Fitting a minibinder to the copper chaperone PCu(A)C

A protein surface that mixes methionines, histidines and charged residues poses an awkward chemical problem. Methionine favors nonpolar company, histidine can either pack or hydrogen bond, and charged groups are costly to bury without a partner. The site considered here, on the copper chaperone PCu(A)C from Oceanospirillaceae, presents all three across a set of strands and loops.

The target sequence is: MKKLLIACSLFTSASLFACEDLHIVDPYARAMPPGQPNSAAFMTLSNHGKTDVAIVSAQSSVSEVTELHTHTEVDGVMQMRQIAQIDIPAETDVHLEPGGLHVMLIGLKTTLTEGEEIDLTLNLSDGTEKQLSIPVRQVMPMRSAEHGHGHSHSHKHSH

The starting binder, 65 residues long, is: PESLAERYRRLYRHFEDTLRDFLRRNGIDERFEFERPEEPDERAIRRLAAEFNMFLDYYRRRLRR

The predicted pose of the binder on its target:
Amino acid sequence: MKKLLIACSLFTSASLFACEDLHIVDPYARAMPPGQPNSAAFMTLSNHGKTDVAIVSAQSSVSEVTELHTHTEVDGVMQMRQIAQIDIPAETDVHLEPGGLHVMLIGLKTTLTEGEEIDLTLNLSDGTEKQLSIPVRQVMPMRSAEHGHGHSHSHKHSH
Amino acid sequence: PESLAERYRRLYRHFEDTLRDFLRRNGIDERFEFERPEEPDERAIRRLAAEFNMFLDYYRRRLRR
Repeated sequence: MKKLLIACSLFTSASLFACEDLHIVDPYARAMPPGQPNSAAFMTLSNHGKTDVAIVSAQSSVSEVTELHTHTEVDGVMQMRQIAQIDIPAETDVHLEPGGLHVMLIGLKTTLTEGEEIDLTLNLSDGTEKQLSIPVRQVMPMRSAEHGHGHSHSHKHSH
Repeated sequence: PESLAERYRRLYRHFEDTLRDFLRRNGIDERFEFERPEEPDERAIRRLAAEFNMFLDYYRRRLRR
């Protein structure tokens, strides 16, 4: 008869987040009146890792199609375009916000009512995914510091 | 009956005129452009409406501060 080989695991489990260097901060979907066919989702993507990552696609059960879009100025012209991916370089934050990069929800199957939550899945370039439950809320007013350029010197023709 | 291309052009013009009038009334002197696909489908029509709403929301936020 031999001794008991009861190995007591003394390790408090560490919840190891392999590939958890990308953090999703303040995600939300824009609230929409009933009957509106489309909306968008916004967030801050914070890459704390040393490797570039990208969102290569997204899905939500509330839309028929989900696309990645940018809102940009080309030769002095504001444009909105579908893009293949949203790049998040190592050690940077990328903001998805009205008037910039965003996730477009096309063909809404339900009304996005403020105070509710919806699902959003982001598929990443490393083959992983982020499954989110995000609140629906009204889009916040822009902060002047981030876009505070033209309105301070807008001398329009006074009426 | 109206083809998808004809519908797209009609909606494009309508949204363009509407947004341009909004910008002019509010003193915003900026140019914009919606997508112009070669062969628009029904998804493109929905996307055009989404583009219009996103532009309108962007400019409204700039005005409200």

All structures and outcomes here come from computer prediction, and none has been tested experimentally.

At the start, the binder's loop residues Arg31 and Glu33 form backbone hydrogen bonds with the target's Met78. The binder's second helix lays Met54, Phe55 and Tyr58 over a patch that includes the target's His71, Met78, Met80 and Met104, with salt bridges on either side. Each trial mutates the template, meaning the best design so far, and is compared with it.

Trial 1 makes Glu35→Tyr in the binder's loop, and it scores far below the template. Glu35 rests against the target's Arg81, whereas the variant cannot be placed reliably on the target. Losing a negative charge beside that arginine, or adding a bulky ring, could be responsible.

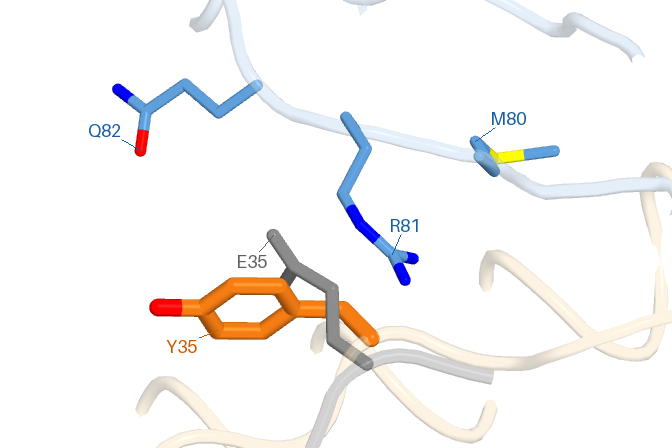
Glu35→Tyr overlaid on the earlier design's pose near Met80, Arg81 and Gln82, with the old side chain gray, the new one orange and target residues blue. In every panel, a dashed line is a polar contact in that particular model; the text goes by what most predictions agree on, which may be fewer bonds.

Trial 2 combines Phe34→Leu in the loop with Tyr59→Arg in the second helix, and ranks far lower. The original rings only graze the target's Arg81 and Met78, respectively, so their contacts do not explain why the binding mode becomes uncertain. One or both may support the binder's own fold.

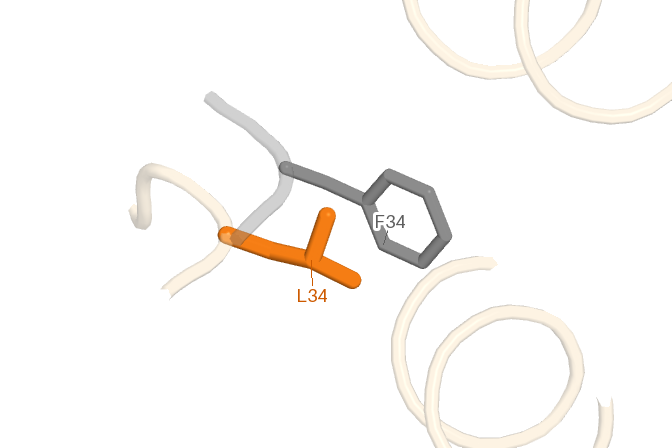
Phe34→Leu overlaid on the earlier design's pose, with no target residue near enough to draw.

In trial 3, Glu51→His in the second helix comes out ahead in the prediction. The glutamate lies against the target's Met80. Histidine keeps that contact and also packs against and hydrogen bonds to the target's His69. A compact polar ring plausibly suits a spot between methionine and histidine better than a carboxylate does. His51 joins the template.

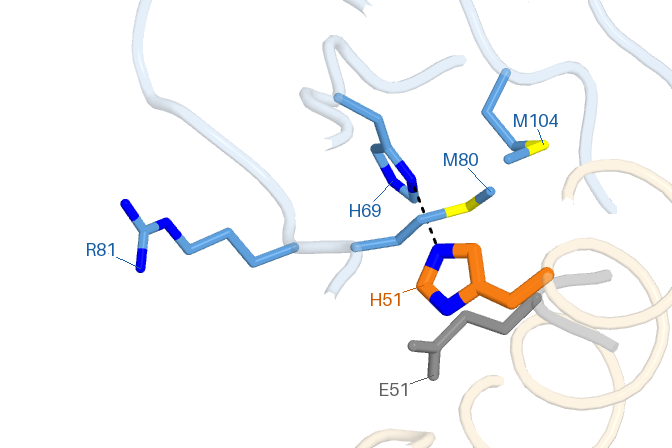
Glu51→His with the target's His69, Met80, Arg81 and Met104.

Trial 4 tries Arg47→Gln, one turn earlier in that helix, and underperforms in silico. Arginine forms a salt bridge with the target's Glu67 and leans on His69. Glutamine retains only a hydrogen bond to Glu67, which suggests that charge and reach both matter.

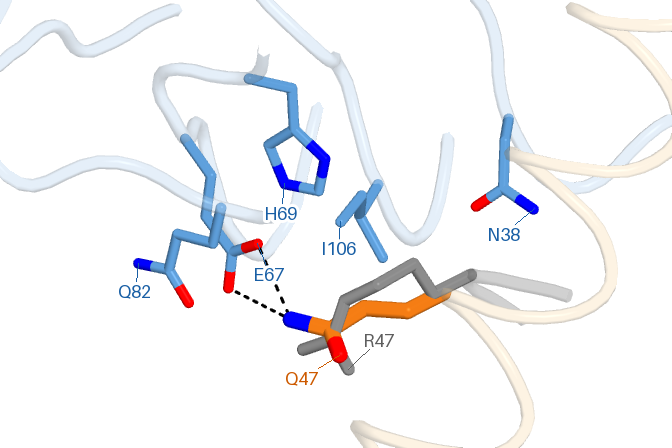
Arg47→Gln with the target's Asn38, Glu67, His69, Gln82 and Ile106.

Trial 5 pairs Glu33→Asp with Met54→Trp and scores below the template. Asp33 preserves the loop's contacts and adds a salt bridge to the target's Arg81. Trp54 keeps methionine's contacts with the target's Ala40, Met80 and Met104 and reaches Arg30, but the binder's Tyr58 loses touch with the target's His71. The large ring may disturb its neighbor, although neither mutation is tested alone.

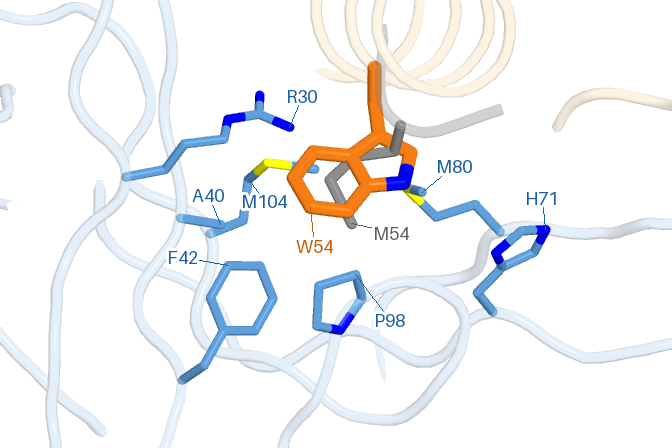
Met54→Trp with target residues including Arg30, Ala40, Met80 and Met104.

Trial 6 changes the loop with Arg31→Gln and Phe32→Ser, a pair predicted to be severely damaging. Arg31 hydrogen bonds to the backbone of the target's Asp75 and Met78 and packs against Val77, while Phe32 only brushes Val77 and Met78. No dependable complex emerges for the variant. Either change might unsettle the loop's pairing with the target strand.

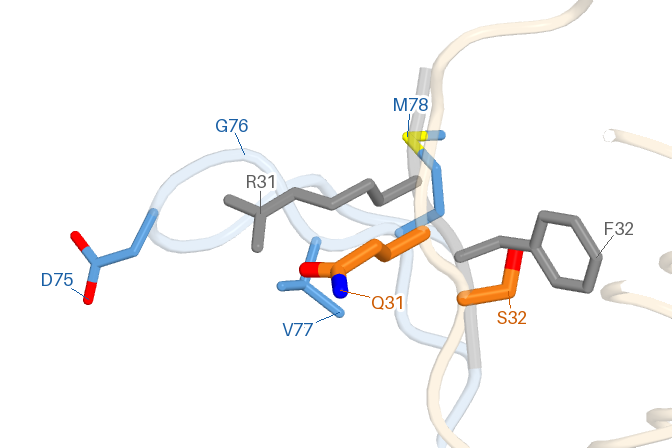
Arg31→Gln and Phe32→Ser with the target's Asp75, Gly76, Val77 and Met78.

Trial 7, Arg46→Glu with His51→Tyr, falls far behind in the prediction. In the template, Arg46 pairs with the target's Glu64 and His51 hydrogen bonds to its His69. The variant finds no convincing position. Putting one acid opposite another is a likely liability, but this trial cannot separate that from the larger ring.

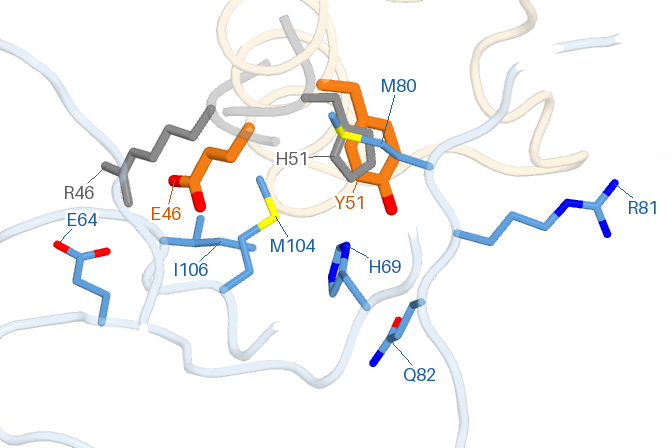
His51→Tyr and Arg46→Glu with target residues including Glu64, His69 and Met80.

With Phe55→Asp and Arg64→Gly, trial 8 ranks much lower, and its placement on the target is uncertain. Phe55 covers the target's His71, Met78, Gln79 and Met80, while the binder's Arg64 has no lasting contact. A small charged group is a poor chemical match for that largely nonpolar patch, though glycine could also weaken the end of the helix.

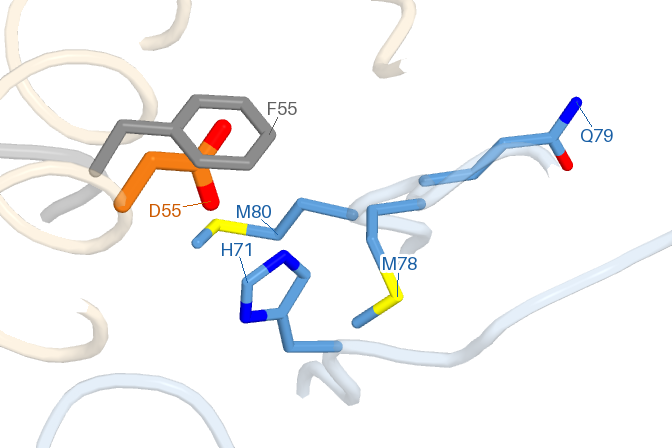
Phe55→Asp with the target's His71, Met78, Gln79 and Met80.

Trial 9 makes Asn53→Asp in the second helix, which is predicted to be advantageous. Asparagine skims the target's Gln36 and aspartate skims Asn38, too small a difference to explain the gain. Attraction to the target's nearby Arg30 is one possibility. Asp53 is carried forward.

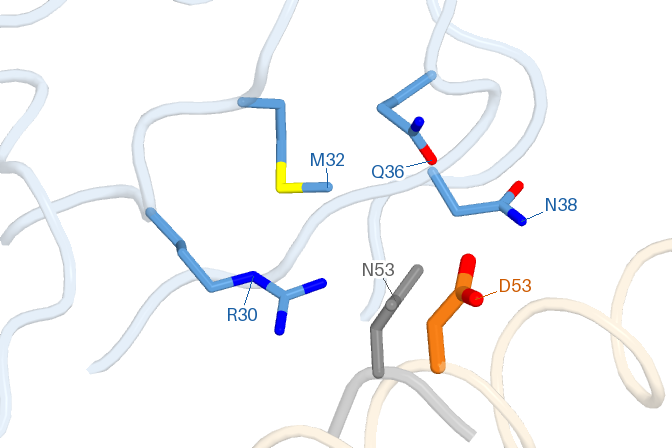
Asn53→Asp with the target's Arg30, Met32, Gln36 and Asn38.

In trial 10, Tyr58→Phe scores about level with the template. Tyrosine sits against the target's His71, Met78 and Gly99, and phenylalanine keeps His71 and Gly99. The hydroxyl appears dispensable, but with nothing gained, Tyr58 stays.

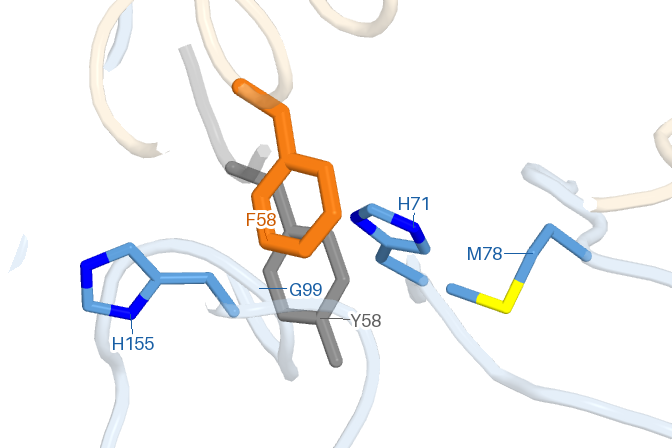
Tyr58→Phe with the target's His71, Met78, Gly99 and His155.

Trial 11, Arg47→Ser, underperforms badly in silico. Arginine here bridges to the target's Glu67, packs against His69 and Gln82, and hydrogen bonds to Gln82. Serine scarcely reaches His69. The binder's Asp57 gains packing against the target's Arg30, but the binder's Glu33 and Arg46 lose their salt bridges and Arg43 leaves the target's Val65. Arg47 may therefore steady contacts beyond its own.

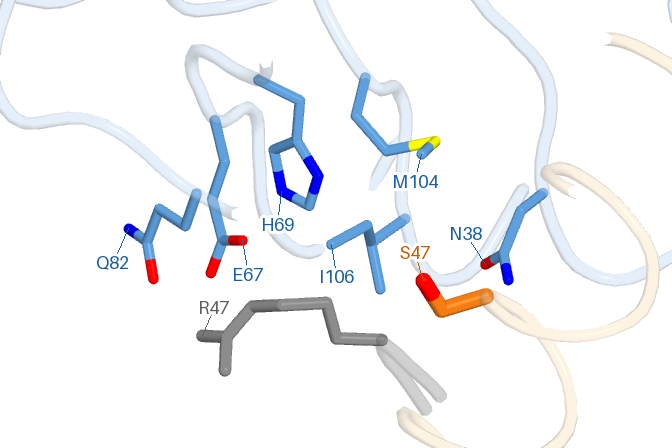
Arg47→Ser with target residues including Glu67, His69 and Gln82.

Trial 12 combines Asp53→Ser with Tyr58→Trp and is predicted to be tolerated, with no real gain, so neither is kept. Serine gives up the light touch on the target's Asn38, while tryptophan meets the same target residues as tyrosine. Unless the two effects cancel, position 58 has room for a larger ring and aspartate is not essential at 53.

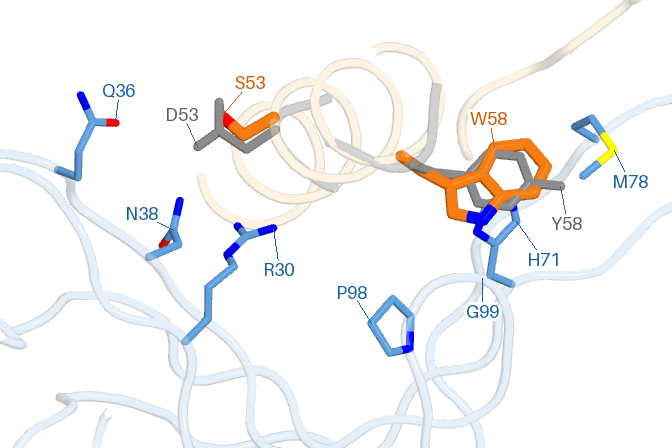
Tyr58→Trp and Asp53→Ser with target residues including Asn38, His71, Met78 and Gly99.

Trial 13 puts Tyr58→Phe together with Arg64→Lys and ranks about the same as the template, which stands. This time phenylalanine retains all of tyrosine's partners. Lysine, replacing an arginine with no stable contact, comes near the target's Arg143, and those like charges carry no evident net cost.

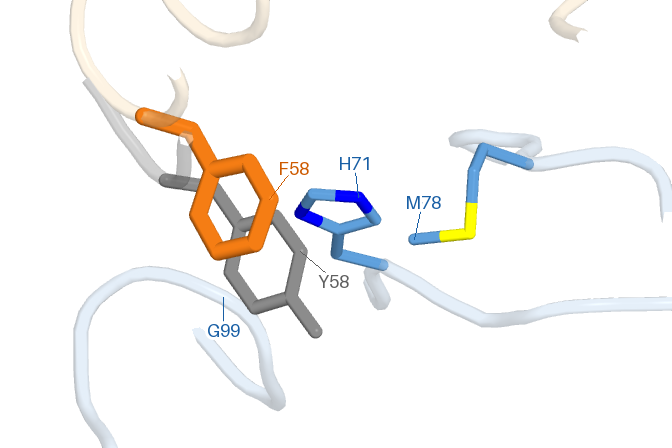
Tyr58→Phe with the target's His71, Met78 and Gly99.

Trial 14 tests His51→Tyr alone, and it comes out behind in the prediction. Tyrosine still packs against the target's His69 and Met80 and trades Arg81 for Met104, but the hydrogen bond to His69 disappears. The binder's Arg64 picks up the target's Met142, while Arg43 loses a salt bridge to Glu67. Histidine's size and hydrogen bonding seem the better fit. The milder setback than in trial 7 suggests that Arg46→Glu added harm there, although the templates differ at position 53.

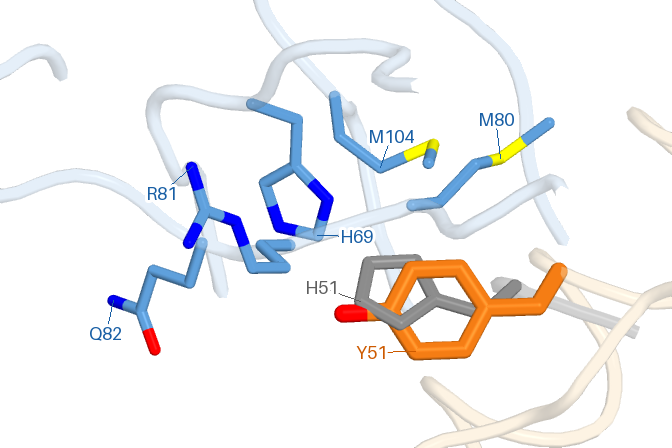
His51→Tyr with the target's His69, Met80, Arg81, Gln82 and Met104.

Arg64→Gln, in trial 15, leaves the ranking essentially unchanged and is not adopted. Neither side chain holds a contact with the target, and added packing between the binder's Asp57 and the target's Arg30 brings no clear benefit. Positive charge seems unnecessary at this end of the helix.

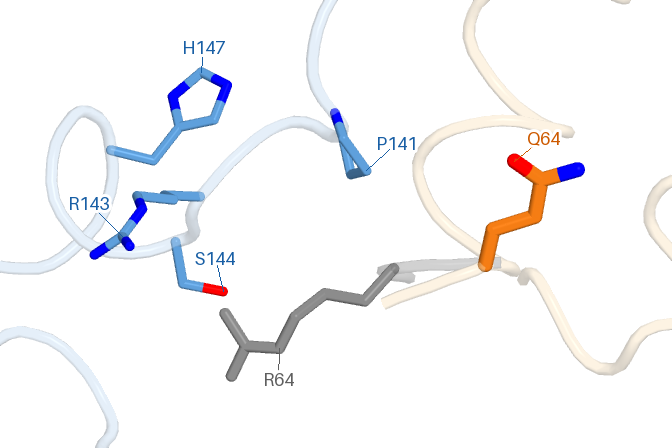
Arg64→Gln with the target's Pro141, Arg143, Ser144 and His147.

Trial 16 makes Arg61→Ile and Arg64→Ala, and scores far above the template. Arg61 touches the target's Val139 and hydrogen bonds to the backbone of Met140. Isoleucine gives up that bond and packs against both Pro98 and Val139, while Ala64 just grazes Pro141. The binder's Met54 gains the target's Ser39 and Tyr58 gains Pro98, although Glu35 loses a hydrogen bond to the Gln82 backbone and His51 leaves Arg81. Nonpolar side chains plausibly sit more snugly on this proline and valine surface. The neutral results with lysine and glutamine at 64 point toward Ile61, but alanine's share is unknown. Both mutations enter the template.

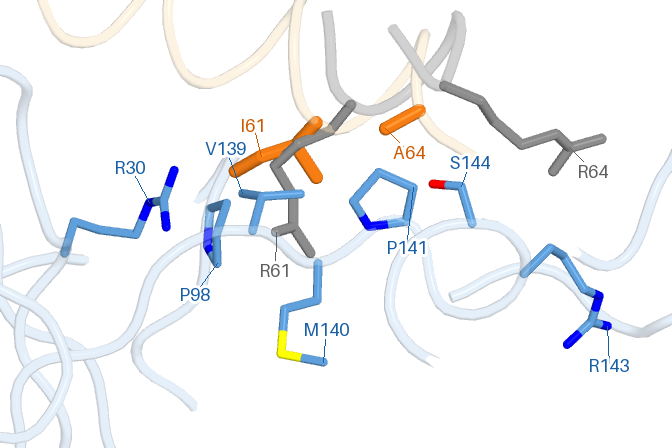
Arg61→Ile and Arg64→Ala with target residues including Pro98, Val139, Met140 and Pro141.

In trial 17, Arg47→Ile is predicted to be very damaging. Isoleucine touches the target's Ile106 but abandons Glu67, His69 and Gln82. The binder's Arg43, Arg46 and Ala50 also lose contacts with Val65, Glu64 and Ile106, respectively. As with glutamine and serine, the likely shortfall is the lack of a long, positively charged side chain.

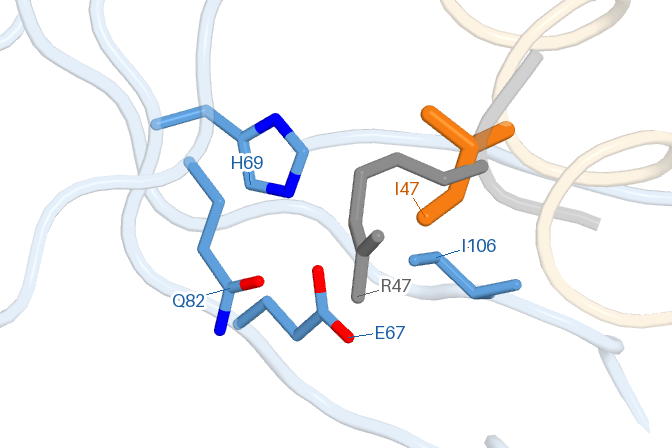
Arg47→Ile with the target's Glu67, His69, Gln82 and Ile106.

The best design overall is that of trial 16, carrying Glu51→His, Asn53→Asp, Arg61→Ile and Arg64→Ala. It ranks far higher than the starting binder, and its interface is predicted with confidence.

Its sequence is: PESLAERYRRLYRHFEDTLRDFLRRNGIDERFEFERPEEPDERAIRRLAAHFDMFLDYYRIRLAR

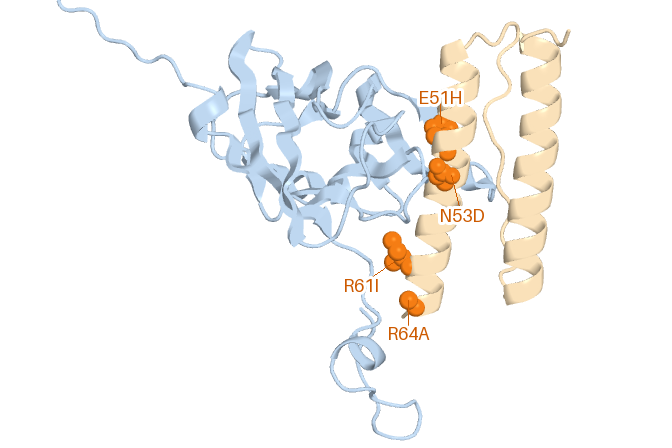
The final complex, with the target pale blue, the binder pale orange and the side chains that differ from the start as orange spheres.

The predictions favor a binder with a nonpolar center and well-matched polar edges. Met54, Phe55 and an aromatic ring at 58 cover the target's methionine-rich patch, and Ile61, introduced alongside Ala64, extends that cover to Pro98 and Val139. Histidine is preferred at 51, where it hydrogen bonds to the target's His69. Arg47 outperforms every replacement tried and, with Arg43 and Arg46, faces the target's Glu67 and Glu64. In the final model, the binder's Asp53 hydrogen bonds to the target's Asn38, Asp57 pairs with Arg30, and Arg31 and Glu33 hold the loop against the backbone of Met78.

The predictions argue against neutral residues at binder position 47 and against tyrosine at 35 or 51. With less certainty, because these mutations came in pairs, they also disfavor acids at 46 or 55, tryptophan at 54, and replacing Arg31, Phe32, Phe34 or Tyr59.